# Fitting a minibinder to the acidic face of YfcL

How does a protein grip a surface where carboxylates lie among aromatic rings and leucines? Covering greasy side chains is favorable, but taking water away from a charge is costly. This site on YfcL, from Asticcacaulis taihuensis, poses that problem for a 90-residue helical minibinder. All structures and binding effects here are computed predictions, not experimental findings.

Target sequence: MIDLDVDAGANAIVQLLEHYKTGQLERGVAAQQLMTFLGEAAQGMDLTADEDKRIEVYVMTLLRWIETDDLNPDEAASDLCDMRELAEANDPEFLDLLDTDAE

Starting binder: SEEEKEAEKVLEEAKAFLKEAEEIKELAKEGKDEEAKRRLEKLWPRFRVFYKANLYFVQNYAPIFVAVRKVFRIHMQVVRVLEARERARQ

Each step mutates the working design, the best binder so far, and is judged against it. Mutations always belong to the binder and carry forward only where stated.

## The helix 2–3 junction and the face of helix 3

Q: Binder Leu55 rests against target Asp99, Thr100 and Asp101, and binder Ala62 against target Trp65 and Asp70. What does Leu55Val/Ala62Ile do?

A: Computed binding goes down sharply. Ile62 keeps the same partners, while Val55 only grazes target Thr100. Shorter reach at 55 or added bulk at 62 could be responsible.

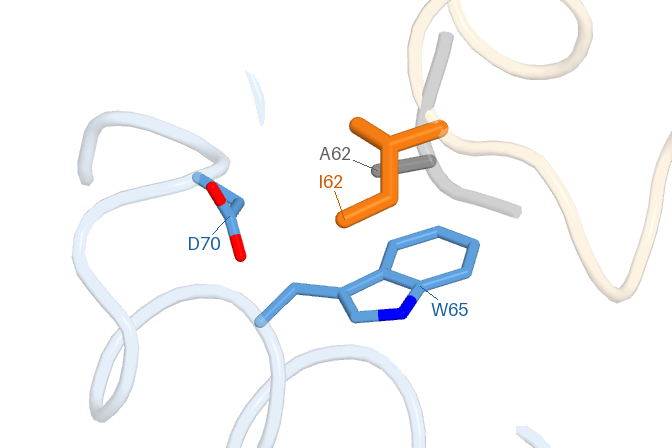
Ala62Ile beside target Trp65 and Asp70, with the old side chain gray, the new one orange and target residues blue. Only one of the repeated predictions is pictured each time, with dashes for its possible hydrogen bonds; the text counts only contacts that most of the models share.

Q: Binder Phe72 lies on target Glu93 and Leu97, and binder Arg73 forms a salt bridge with target Asp82. How does Phe72His/Arg73Asn fare?

A: Computed binding stays about level. Both new residues keep those partners, with hydrogen bonds from His72 to target Glu93 and from Asn73 to target Asp82. These may offset the lost salt bridge.

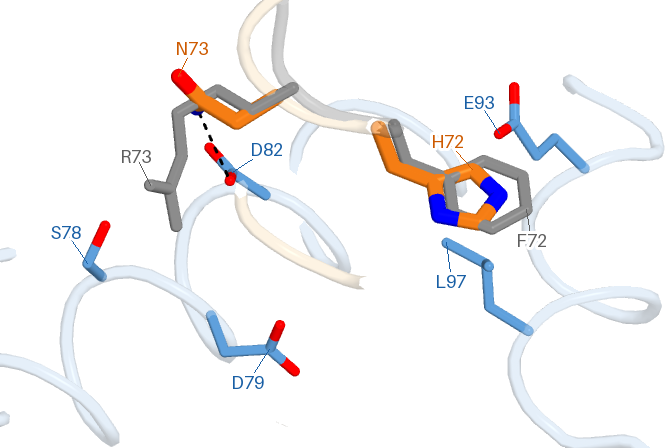
Phe72His/Arg73Asn with target Asp82, Glu93 and Leu97.

Q: Binder Tyr61, in a loop, brushes target Trp65. What if it changes along with Arg73, the partner of target Asp82, in Tyr61Phe/Arg73Tyr?

A: Computed binding goes down. Phe61 stays peripheral, while Tyr73 hydrogen-bonds to target Asp79 and spreads over Asp82, Met83, Leu86 and Leu97. This wider contact may not repay the loss of the salt bridge and of binder Tyr51's hydrogen bond to the target backbone.

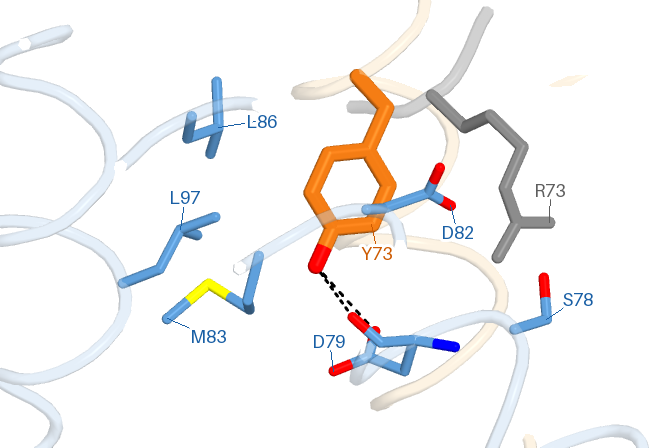
Arg73Tyr among target Asp79, Asp82, Met83, Leu86 and Leu97.

Q: Return to the binder's ring on target Glu93 and Leu97 and its charge pair with Asp82. What follows from Phe72Arg/Arg73Tyr?

A: The result is a drop in computed binding. Arg72 pairs with target Glu93 and Tyr73 hydrogen-bonds to target Glu85, but the binder shifts, and its Arg48 and Tyr51 lose their bonds to target Asp96. The local gains seem to cost contacts on helix 2.

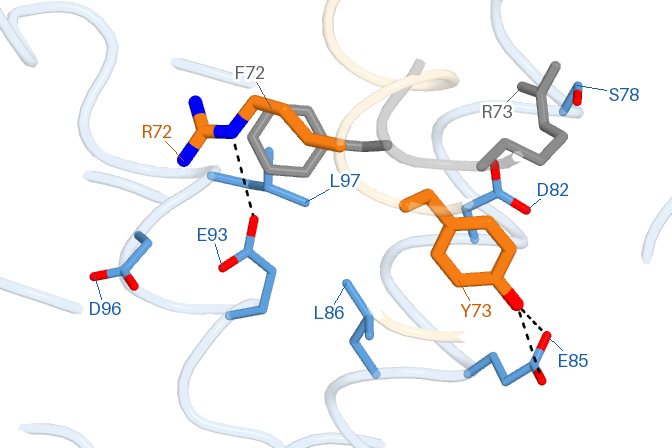
Phe72Arg/Arg73Tyr near target Asp82, Glu85, Leu86, Glu93 and Leu97.

Q: Binder Arg69 forms a salt bridge with target Asp79, hydrogen-bonds to the backbone of target Leu97 and lies against both. Binder Arg80 pairs with target Glu85. What about Arg69Ala/Arg80Phe?

A: Computed binding falls steeply, and the binder cannot be placed reliably. Removing positive charges that face acids is a plausible cause, though neither mutation can be singled out.

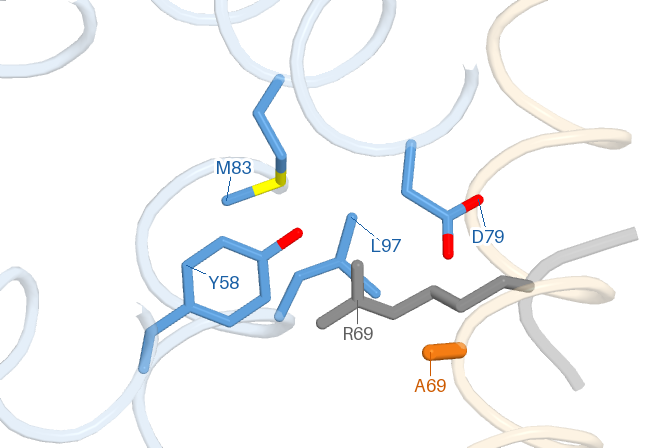
Arg69Ala with target Tyr58, Asp79, Met83 and Leu97.

## Helix 2 and the neighboring acidic patch

Q: Binder Trp44 skims target Glu93, and binder Gln59 leans on target Thr100. Where does Trp44Phe/Gln59Trp lead?

A: Computed binding goes up, and both mutations enter the working design. Phe44 remains marginal, but Trp59 nestles against target Tyr58, Thr61, Leu98 and Thr100 and hydrogen-bonds to the Asp99 backbone. Binder Arg48 also gains a salt bridge to target Glu93. An indole offers a broad surface plus a hydrogen-bond donor, which may suit this spot, although it is not tested alone.

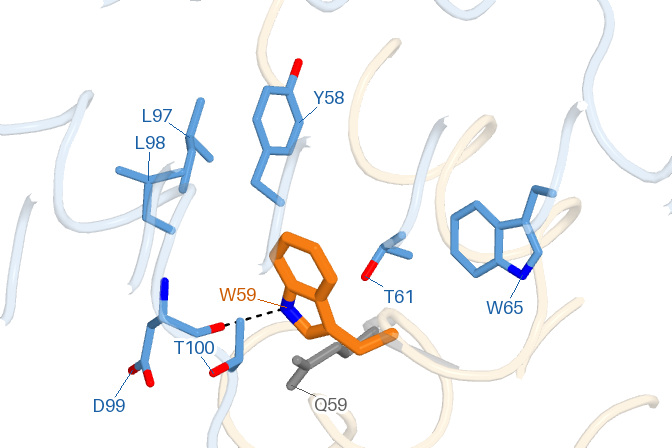
Gln59Trp among target Tyr58, Thr61, Leu98, Asp99 and Thr100.

Q: Binder Val58 hardly reaches target Trp65, while binder Arg69 links target Asp79 and Leu97. What comes of Val58Phe/Arg69Asn?

A: A large fall in computed binding follows. Phe58 makes only glancing contact, and Asn69 hydrogen-bonds to target Asp79 but lets go of Leu97. The short, neutral amide probably cannot span the gap.

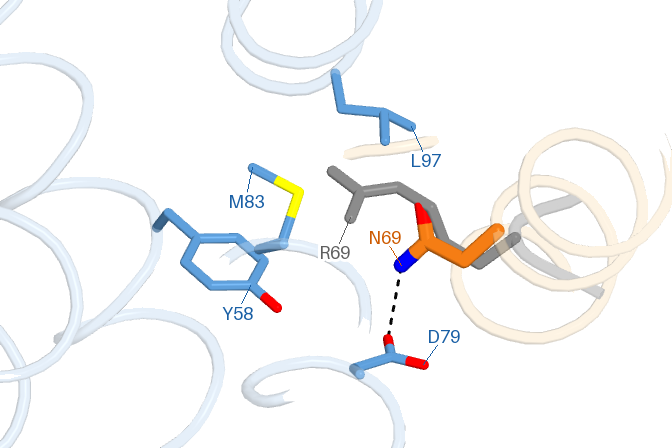
Arg69Asn near target Tyr58, Asp79 and Leu97.

Q: Binder Val10, on helix 1, has no lasting target contact, and Met76, on helix 3, touches target Leu86. What would you expect of Val10Ile/Met76Arg?

A: Computed binding rises, and the working design takes both mutations. Ile10 stays out of the interface. Arg76 keeps the contact with target Leu86 and adds salt bridges to Asp82 and Glu93. A hydrocarbon stem with a charged tip plausibly suits a leucine flanked by acids, though Ile10 may also contribute.

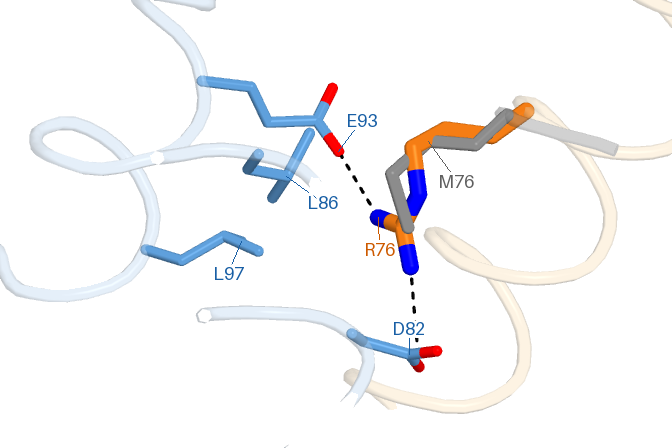
Met76Arg with target Asp82, Leu86 and Glu93.

Q: Binder Lys52 now pairs with target Asp96 and Asp99, and binder Phe72 sits on target Leu97. How does Lys52His/Phe72Tyr compare?

A: Computed binding hardly moves. His52 gives up the salt bridges, while Tyr72 covers target Glu93 and Leu97. Either those bridges add little or new packing compensates.

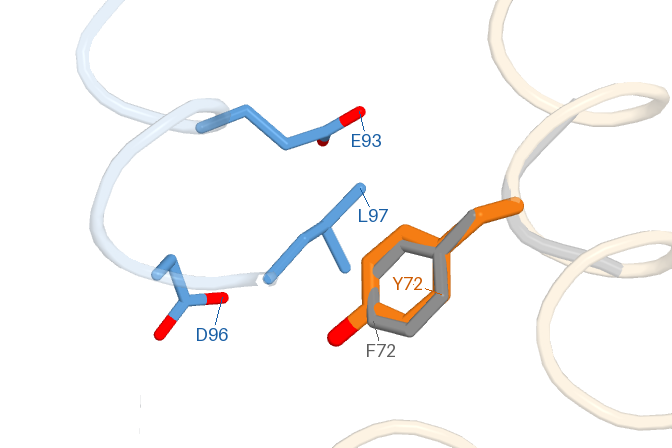
Phe72Tyr beside target Glu93, Asp96 and Leu97.

## Around target Asp79

Q: Binder Arg69 holds target Asp79 and Leu97, and binder Arg76 meets target Asp82, Leu86 and Glu93. What happens with Arg69Tyr/Arg76Ala?

A: Computed binding goes far down. Tyr69 preserves the packing and the hydrogen bond to the backbone of target Leu97, but Ala76 has no stable contact. Both positions lose their salt bridges, the likely cause.

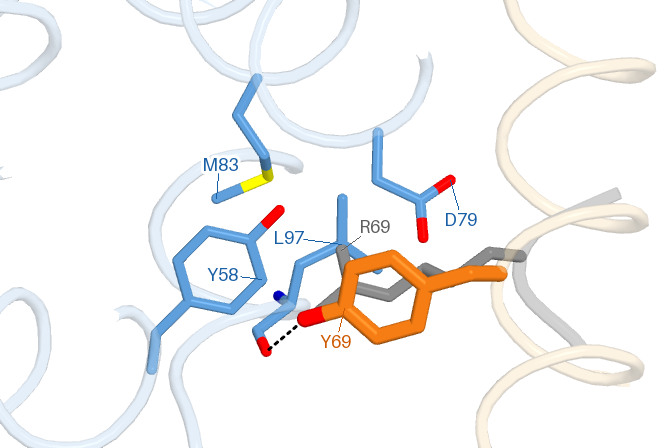
Arg69Tyr among target Tyr58, Asp79 and Leu97.

Q: Binder Ala28 has no regular target partner, whereas binder Phe65 fits against target Tyr58, Leu62, Trp65 and Asp79. What does Ala28Tyr/Phe65Lys bring?

A: It sends computed binding sharply down. Tyr28 finds no partner either. Lys65 gains a salt bridge to target Asp79 but leaves Tyr58 and Leu62, and binder Arg69 loses target Leu97. This largely hydrophobic patch appears to favor a ring over another charge.

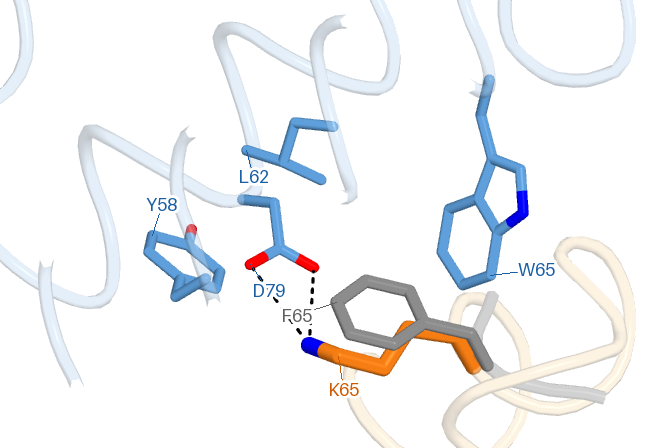
Phe65Lys with target Tyr58, Leu62, Trp65 and Asp79.

Q: Binder Val66 lightly touches target Leu71 and Glu75, one turn from where binder Arg69 joins target Asp79 and Leu97. And Val66Lys/Arg69His?

A: Computed binding is essentially unchanged. His69 hydrogen-bonds to target Asp79 and still reaches Leu97, while Lys66 lies along target Leu71 and pairs with Glu75. The new salt bridge may make up for the old one.

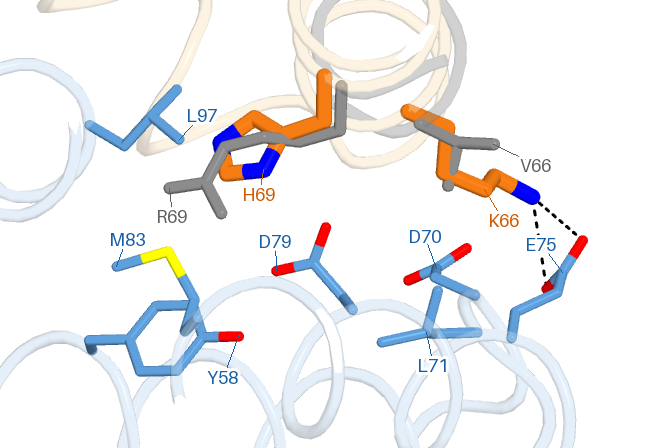
Val66Lys/Arg69His near target Leu71, Glu75, Asp79 and Leu97.

Q: Take again the binder arginines spanning target Asp79 to Leu97 and Asp82 to Glu93. What is the effect of Arg69Phe/Arg76Glu?

A: Computed binding drops a long way. Phe69 touches target Tyr58 and Leu97 but offers Asp79 no partner. Glu76 stays on target Leu86, with its negative charge near target Asp91. Repulsion probably compounds the loss of salt bridges.

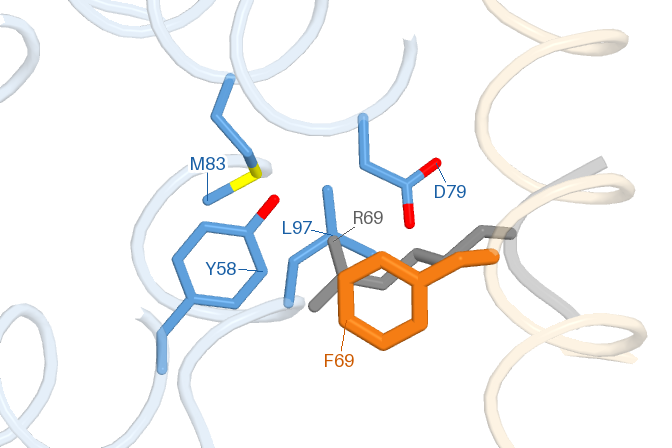
Arg69Phe beside target Tyr58, Asp79 and Leu97.

## Across the three helices

Q: Binder Trp59 contacts target Tyr58, Thr61 and Leu98 through Thr100, and binder Arg73 pairs with target Asp82. How does Trp59Val/Arg73Thr turn out?

A: Computed binding goes down. Val59 only skims the site, and Thr73 hydrogen-bonds to target Asp82. Binder Lys52 loses its salt bridges, and binder Arg76 its bridge to Asp82. The missing indole and these wider losses may all matter.

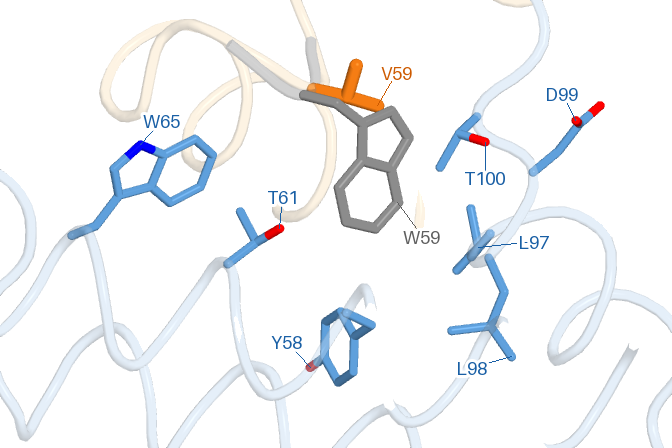
Trp59Val among target Tyr58, Thr61, Trp65, Asp99 and Thr100.

Q: Binder Lys25 and Lys29, on helix 1, make no persistent target contact. What about Lys25Val/Lys29Leu?

A: Computed binding holds roughly steady, presumably because neither replacement engages the target either.

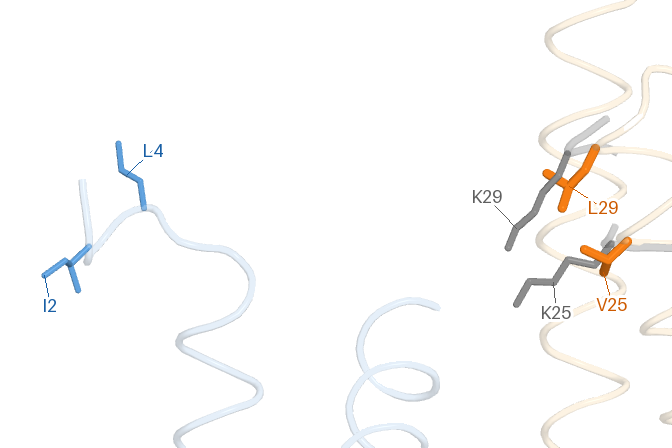
Lys25Val/Lys29Leu with target Ile2 and Leu4.

Q: Binder Arg69 engages target Asp79 and Leu97, and binder Arg73 engages target Asp82. Where does Arg69Asn/Arg73His leave us?

A: Computed binding goes down heavily. Hydrogen bonds replace the salt bridges, and Asn69 does not reach target Leu97. Since a neutral residue at 73 is tolerated in Phe72His/Arg73Asn, position 69 is the likelier cause.

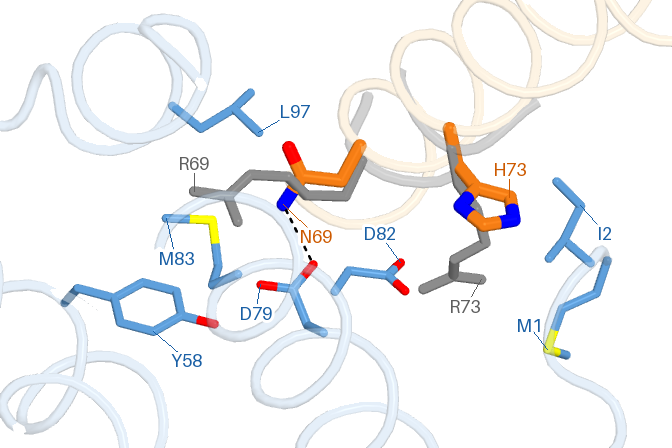
Arg69Asn/Arg73His near target Asp79, Asp82 and Leu97.

## The whole interface

The best design by computed binding carries Val10Ile/Trp44Phe/Gln59Trp/Met76Arg.

Final sequence: SEEEKEAEKILEEAKAFLKEAEEIKELAKEGKDEEAKRRLEKLFPRFRVFYKANLYFVWNYAPIFVAVRKVFRIHRQVVRVLEARERARQ

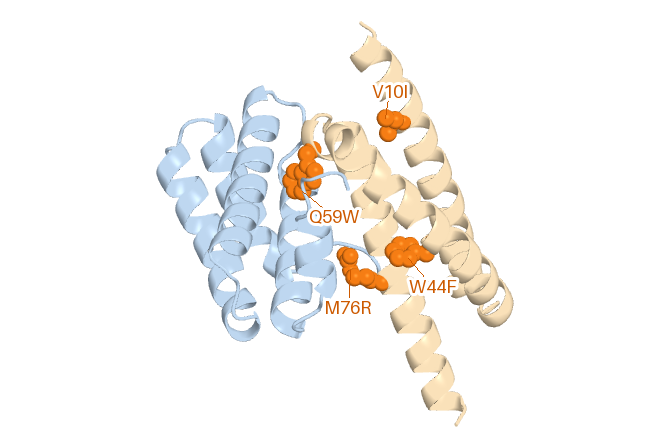
The final complex, with the target pale blue, the binder pale orange and side chains that differ from the start as orange spheres.

The predictions favor a stripe of positive charge along binder helix 3, where Arg69, Arg73, Arg76 and Arg80 face target Asp79, Asp82, Glu85 and Glu93. Arginine seems especially apt at 69 and 76, where it reaches both an acid and a leucine. They also favor aromatic rings at binder positions 59 and 65, tryptophan and phenylalanine respectively, around target Tyr58. Binder Arg48, Tyr51, Lys52 and Leu55 line the target stretch from Asp96 to Asp99.

Because mutations come in pairs, each position's role remains an inference. Binder positions 25, 29, 52 and 72 appear to tolerate some change, and histidine at 69 is tolerated alongside Lys66. The predictions disfavor otherwise removing the charge at 69, placing alanine or an acid at 76, putting tyrosine at 73, shortening Leu55 while enlarging Ala62, and giving up the rings at 59 or 65.